The ferric uptake regulator of the Fur family from Phycicoccus posed a problem of mixed chemistry. Its surface placed nonpolar side chains among acidic and basic ones, and any binder covering such a site has to make up for the water it displaces from the polar groups.

Target sequence: MNPAVGYLTHLADQEGVTPIHNHEPSFWLRARLVDLHSRWNTGRMLTCRHVLTQPGGVFITALWLPEVMVCTSCAVDALRLPAAADLTCDRCSAPDPKTRAVAVDEQGVIVTFGLCPDCYRREMPA

Starting nanobody (VHH, 125 residues): DVQLVESGGGLVQPGGSLRLSCAASGRTSSIFVTGWFRQAPGKAREFVVAIFDSGVALDAVSLEGRFTISRDNAKNTVYLQINSLRPEDTAVYYCASTGSSRGIRPGAPSYWAYWGQGTLVTVSS

Here is the predicted structure of the unmutated complex.
Amino acid sequence: MNPAVGYLTHLADQEGVTPIHNHEPSFWLRARLVDLHSRWNTGRMLTCRHVLTQPGGVFITALWLPEVMVCTSCAVDALRLPAAADLTCDRCSAPDPKTRAVAVDEQGVIVTFGLCPDCYRREMPA
Amino acid sequence: DVQLVESGGGLVQPGGSLRLSCAASGRTSSIFVTGWFRQAPGKAREFVVAIFDSGVALDAVSLEGRFTISRDNAKNTVYLQINSLRPEDTAVYYCASTGSSRGIRPGAPSYWAYWGQGTLVTVSS
Repeated sequence: MNPAVGYLTHLADQEGVTPIHNHEPSFWLRARLVDLHSRWNTGRMLTCRHVLTQPGGVFITALWLPEVMVCTSCAVDALRLPAAADLTCDRCSAPDPKTRAVAVDEQGVIVTFGLCPDCYRREMPA
Repeated sequence: DVQLVESGGGLVQPGGSLRLSCAASGRTSSIFVTGWFRQAPGKAREFVVAIFDSGVALDAVSLEGRFTISRDNAKNTVYLQINSLRPEDTAVYYCASTGSSRGIRPGAPSYWAYWGQGTLVTVSS
């Protein structure tokens, strides 16, 4: 079992973050994931110290803070999950009071972001 | 309506250590993250390290752990300990903070709402 999948269940139950289980991401999401992988591969990341001490652990980043990667124990505070952060959609950049937090598992890293209702429908599997 | 004042810069020898301070005043309860940037002459301003209001510290992976950030909540002060100083660490060091922002990266200066005046660190033999 991928430990990140287990943590997505925790985020859904405890933090109100909706998992997206999509094996074929949209063009928009794929582009964001490519950018993240470029950062990960070149070491252009800010991390909590736990990332260095937990090889194989579950790590989390957010598209509103894409330079930041933290372990699960640091994530709620560092990323303010799923607090009433600004209500800005990460896909279209529009403010929307109905913006909701979502997350995907990208090769053991959880990527969370906010989507307004229109963008949420575009990113959800049919 | 947050003011940041850096102190602690100076001339040090290679291999030495220095502790910089960033004292915050004003609406300090609105601060979400405080960080340090540096700018060498003729270079772009570069992110160094940050600390969240929760005490979670973030380090740039490329800086090899020589930079340690800490916070004293009673004094509304954030510290940057720089160890094993090298000549390439010579720069003006800026303290910055923000209350919250989405869509702007912490490593980009435009993300940070409040800035100090800077304190010069010179590493020379």

None of these nanobodies was made or assayed, and every structure and outcome was a computed prediction. Residues were numbered sequentially along each chain, without an antibody numbering scheme. Each step applied one or more swaps to the parent, meaning the best design up to that point. The starting nanobody could not be placed on the target with confidence.

## Step 1: F52D

The CDR2 swap F52D ranked lower than the parent and was dropped. It exchanged an aromatic ring for a short acidic side chain, but neither design had a reliable pose, so no contact could explain the decline.

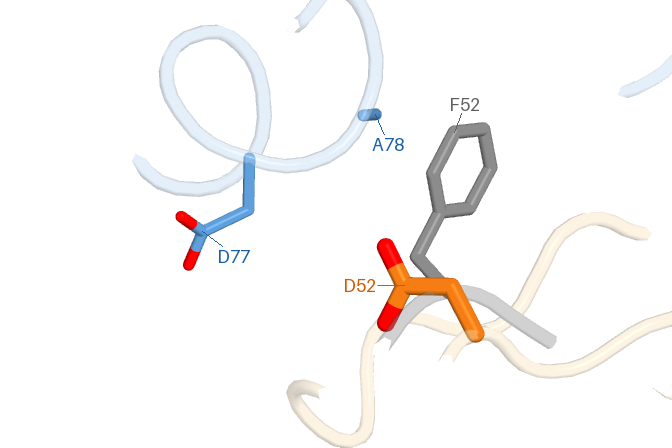
The F52D swap near target D77 and A78, with the old side chain in gray, the new one in orange and target residues in blue. These views use one predicted model apiece and draw its polar contacts as dashes; the description keeps to bonds found in a majority of the models.

## Step 2: L58W

L58W, also in CDR2, lowered the ranking. A bulky indole replaced the branched aliphatic side chain, and the binding mode remained uncertain. Leucine was retained.

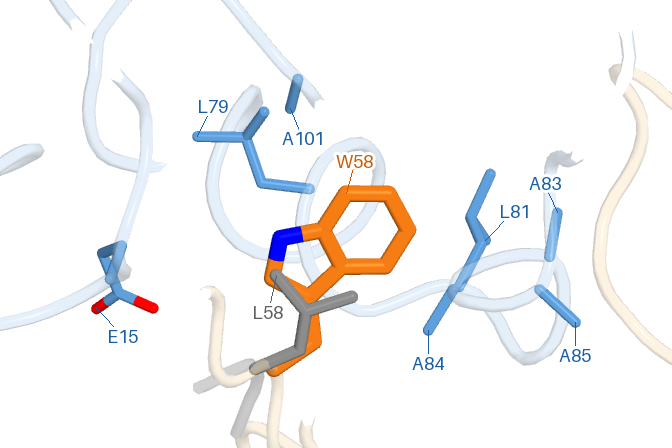
L58W with target E15, L79 and L81, the old binder overlaid on the new pose.

## Step 3: L58Q

With L58Q, the design again ranked below the parent, which was kept. Glutamine offered a polar amide on a side chain of similar size, but no dependable interface emerged.

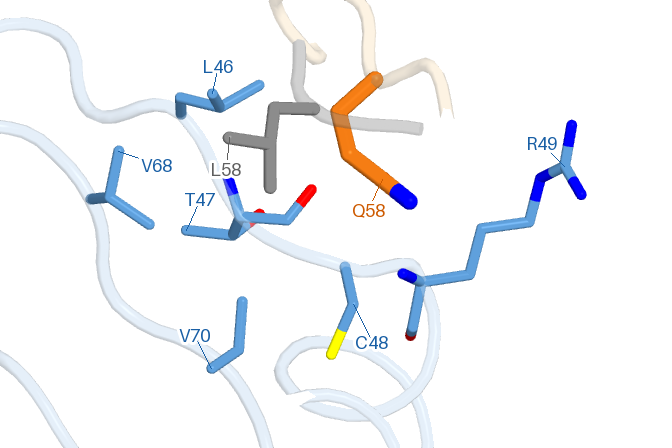
L58Q beside target L46, T47 and V68.

## Step 4: F52E

F52E ranked lower and was discarded. Glutamate reaches one methylene farther than aspartate, yet both fell short of phenylalanine. Either losing the ring or adding a negative charge may have been responsible, and the uncertain poses could not distinguish the two.

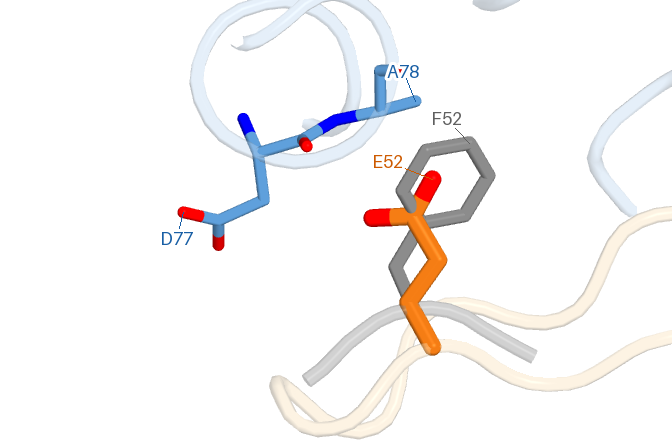
F52E near target D77 and A78.

## Step 5: F32N, S54D and Y111L

Together, F32N in CDR1, S54D in CDR2 and Y111L in CDR3 ranked lower, and none was kept. They removed two aromatic rings and added an acid. The placement stayed unresolved, and no single swap could be blamed.

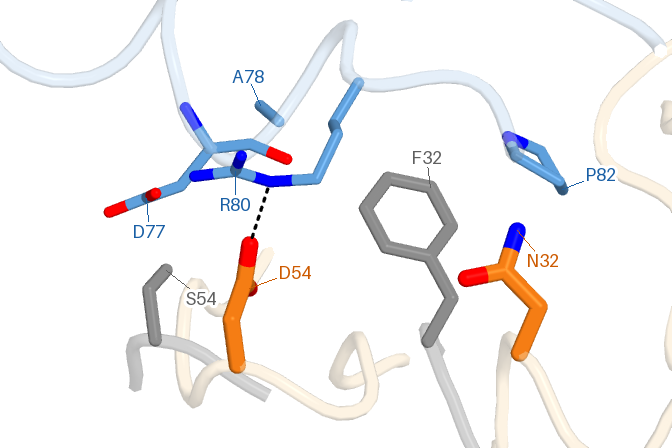
F32N and S54D with target D77, A78, R80 and P82.

## Step 6: G107E

Introducing G107E into CDR3 gave a lower rank, so glycine stayed. The swap added charge and restricted the backbone, but there was no trustworthy pose in which to judge either effect.

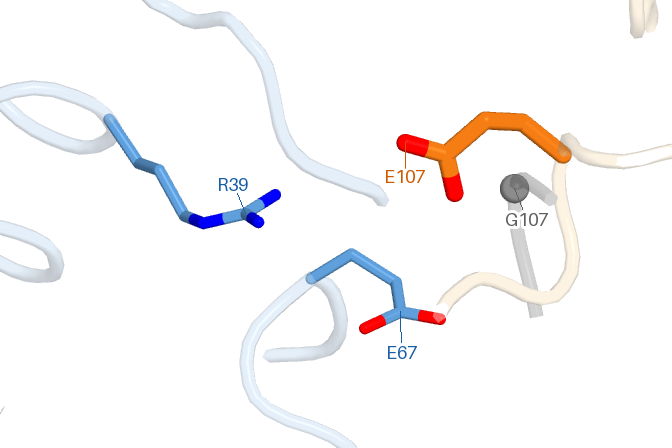
G107E with target R39 and E67.

## Step 7: L58F

L58F ranked lower than the parent and was set aside. Phenylalanine kept this CDR2 position nonpolar while making it larger and flatter. With the pose still uncertain, a preference for leucine's shape was only a possibility.

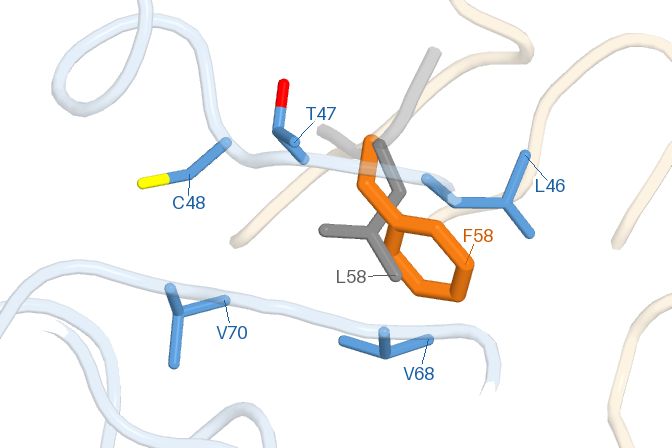
L58F beside target L46, T47, V68 and V70.

## Step 8: L58Y

L58Y also ranked lower, leaving the starting sequence as the parent. Tyrosine produced no reliable contacts to interpret. Three aromatic residues and one amide had now trailed leucine, suggesting that a medium-sized aliphatic side chain suited the position.

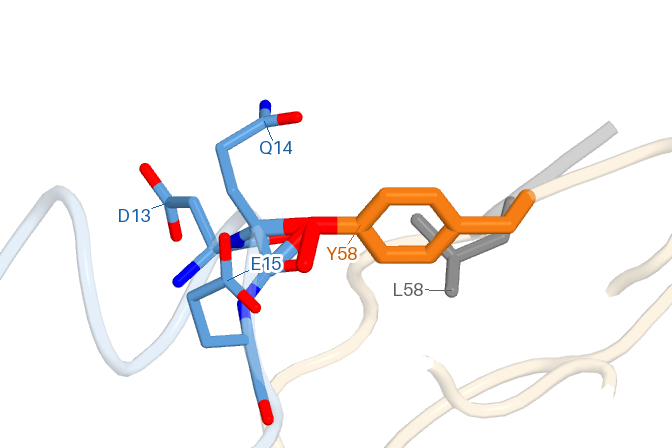
L58Y with target D13, Q14 and E15, the old binder overlaid on the new pose.

## Step 9: R105L

The CDR3 swap R105L ranked higher and became the parent. Whereas the arginine design had no settled placement, the new one adopted a defined pose, with binder L105 resting against target L65 and P66. Leucine probably suited these nonpolar neighbors better than a charged guanidinium group, which is costly to remove from water.

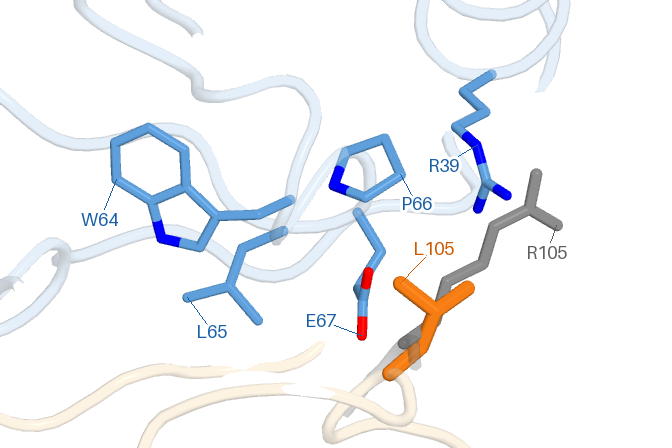
R105L with target W64, L65, P66 and E67.

## Step 10: P106L

P106L, at the next CDR3 position, raised the ranking again and was carried forward. Proline had contacted target L65. Leucine kept that contact, reached target L46 and formed a hydrogen bond from its backbone to target E67. The gain plausibly reflected both the longer side chain and the release of proline's ring, which constrains the backbone and leaves it without an amide hydrogen.

Elsewhere, binder L58 met target L46, binder R102 met target T88, and binder G103 formed a main-chain hydrogen bond with target W64. The hydrogen bond from binder S54 to target D77 was lost, as was the packing of binder V61 against target T47.

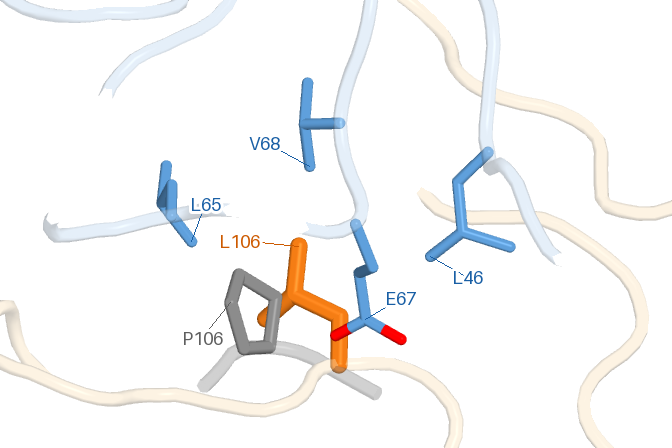
P106L among target L46, L65, E67 and V68.

## Step 11: S101K, R102K and L105D

The CDR3 combination of S101K, R102K and L105D ranked far lower and was rejected. In the parent, S101 had grazed target W64, and L105 had lain against target P66 and E67. Binder R102 had packed against target W64, T88 and D90, with a hydrogen bond to the T88 backbone and a salt bridge to D90.

The variant could no longer be placed reliably. Aspartate at 105 may have sacrificed nonpolar packing while bringing like charge near target E67, and lysine at 102 may have lacked arginine's hydrogen-bonding geometry. The three effects were not separated.

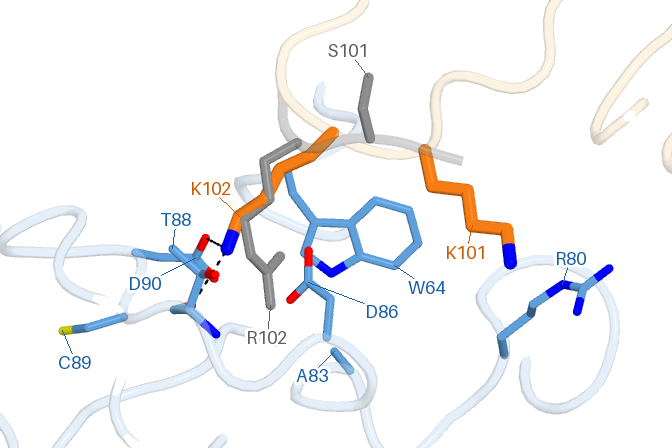
R102K and S101K with target W64, D86, T88 and D90.

## Step 12: F32Y, L58G and S101T

Combining F32Y, L58G and S101T, one in each CDR, sent the design far down the ranking, and the parent stood. Binder F32 had contacted target W64 and R80, binder L58 had covered target L46, T47 and V68, and binder S101 had only brushed target W64. The defined pose disappeared. Removing the entire L58 side chain was a plausible cause, although the added hydroxyl at 32 or methyl at 101 could have contributed.

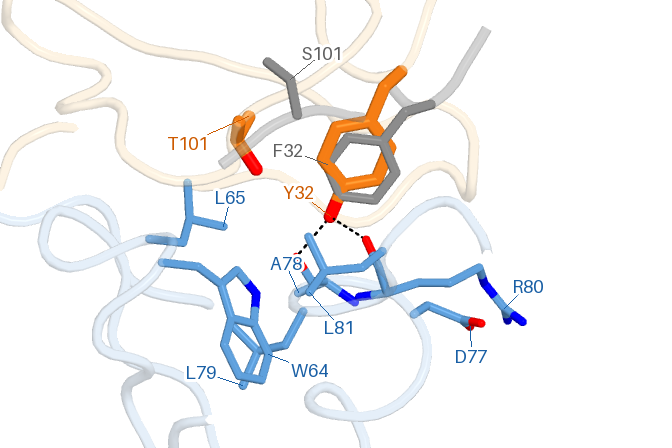
F32Y and S101T with target W64, L65 and R80.

## Step 13: G103K

G103K in CDR3 ranked about level with the parent and was not adopted. Glycine's main-chain hydrogen bond with target W64 gave way to a glancing contact from lysine, while binder R102 gained a hydrogen bond to the backbone of target D86. The loss and gain may have offset each other.

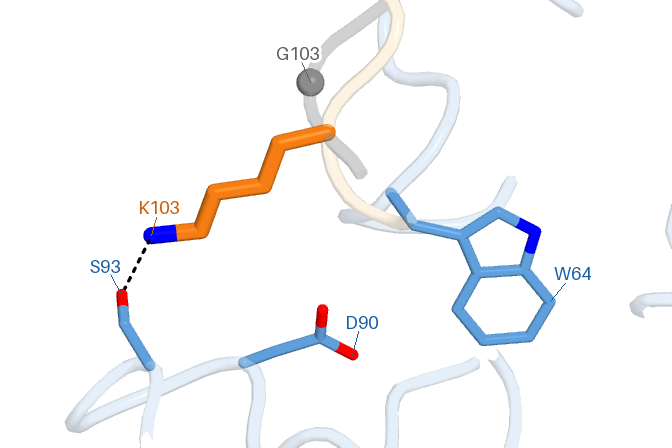
G103K with target W64, D90 and S93.

## Step 14: A57P

A higher rank followed the CDR2 swap A57P, making this design the new parent. Alanine and proline both made only marginal contact with target T47 and C48, and binder L106 lost its packing against target L46, so the contacts did not explain the improvement. Proline may have stiffened the loop in a favorable conformation.

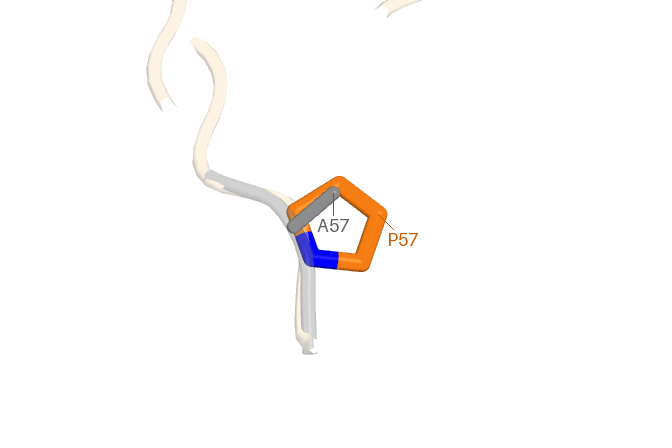
A57P, with no target residue close enough to be drawn.

## Step 15: G107L

G107L left the ranking essentially unchanged, and the parent was retained. Leucine preserved glycine's backbone hydrogen bond to target E67 and added packing against target R44, L46 and E67. Binder S54 gained a hydrogen bond to the backbone of target D77, binder V56 packed against that same residue, and binder V61 paired its main chain with that of target M45.

However, binder F32 lost contact with target W64 and R80, and binder L58 with target T47. The interface appeared to have traded packing in one region for packing in another.

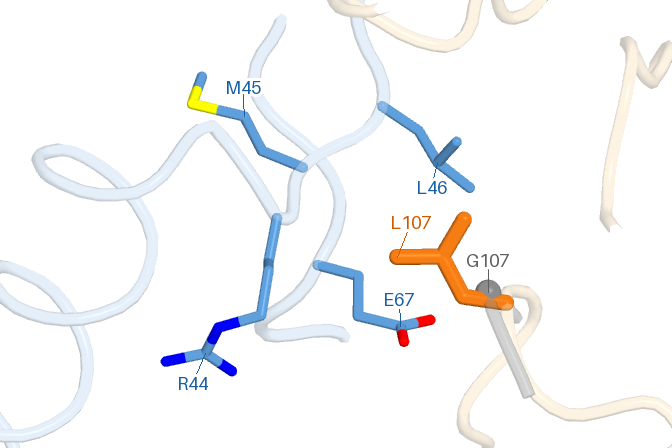
G107L with target R44, M45, L46 and E67.

## Step 16: G103L, I104L and G107L

The CDR3 swaps G103L, I104L and G107L together ranked higher, and all were kept. Binder L103 packed against target W64 and P66 in place of glycine's main-chain hydrogen bond with W64. That bond passed to binder L104, which also packed against target L65, whereas isoleucine had only skimmed target W64, L65 and P66. Binder L107 again contacted target R44, L46 and E67 and kept the backbone bond to E67. Binder L106 regained target L46, while binder F52 lost target V68.

Because G107L alone had been neutral in the same parent, the gain seemed to require at least one of the other swaps. Broader nonpolar coverage with backbone pairing preserved was a likely explanation.

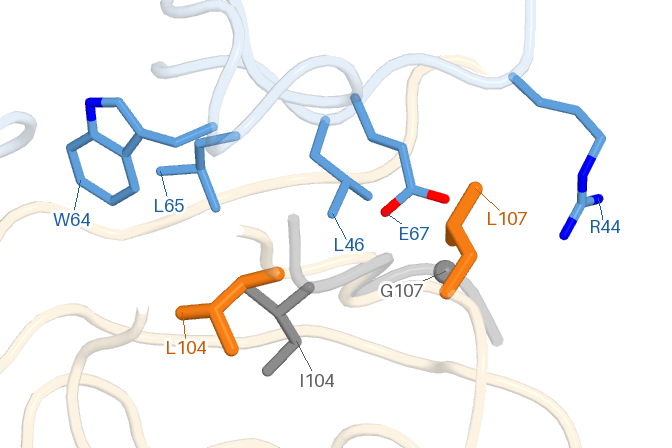
G107L and I104L with target R44, L46, W64, L65 and E67.

## The final design and the target's preferences

The best design came from step 16. It carried A57P, G103L, I104L, R105L, P106L and G107L, ranked far higher than the start and had a confidently predicted interface.

Final sequence: DVQLVESGGGLVQPGGSLRLSCAASGRTSSIFVTGWFRQAPGKAREFVVAIFDSGVPLDAVSLEGRFTISRDNAKNTVYLQINSLRPEDTAVYYCASTGSSRLLLLLAPSYWAYWGQGTLVTVSS

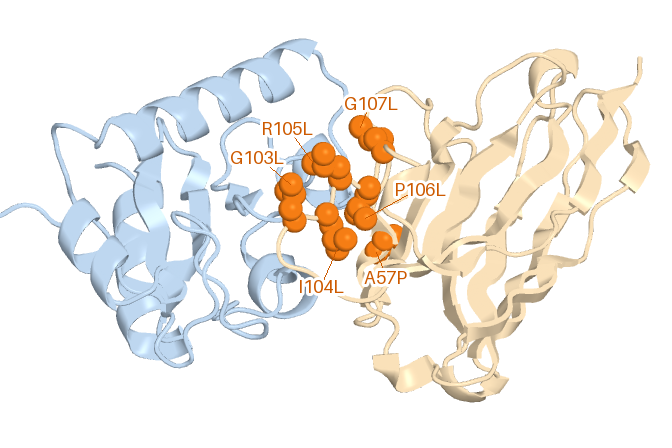
The whole final complex, with the target in pale blue, the binder in pale orange and side chains that differ from the start as orange spheres.

The predictions favored leucines at binder positions 103 to 107, covering target L46, W64, L65 and P66 and extending to R44 and E67. This stretch made its hydrogen bonds through the backbone, from 104 to target W64 and from 106 and 107 to target E67. In CDR2, the models preferred proline at 57, leucine at 58 against target L46, T47 and V68, and phenylalanine at 52 against target L65 and A78. Binder F32, F47 and V56 extended the nonpolar packing.

Complementary charges accompanied this core in the modelled complex, although none was tested in isolation: binder R102 paired with target D90, binder D53 with target R80, and binder D59 with target R49. Binder D59 and V61 also formed main-chain bonds with target T47 and M45, respectively.

The predictions disfavored acids at 52 or 107 and aromatic residues or glutamine at 58, all judged before a reliable pose existed. Charge at 105 also appeared unfavorable, and the largest losses came from combined swaps that included removing L58, or R102 and L105.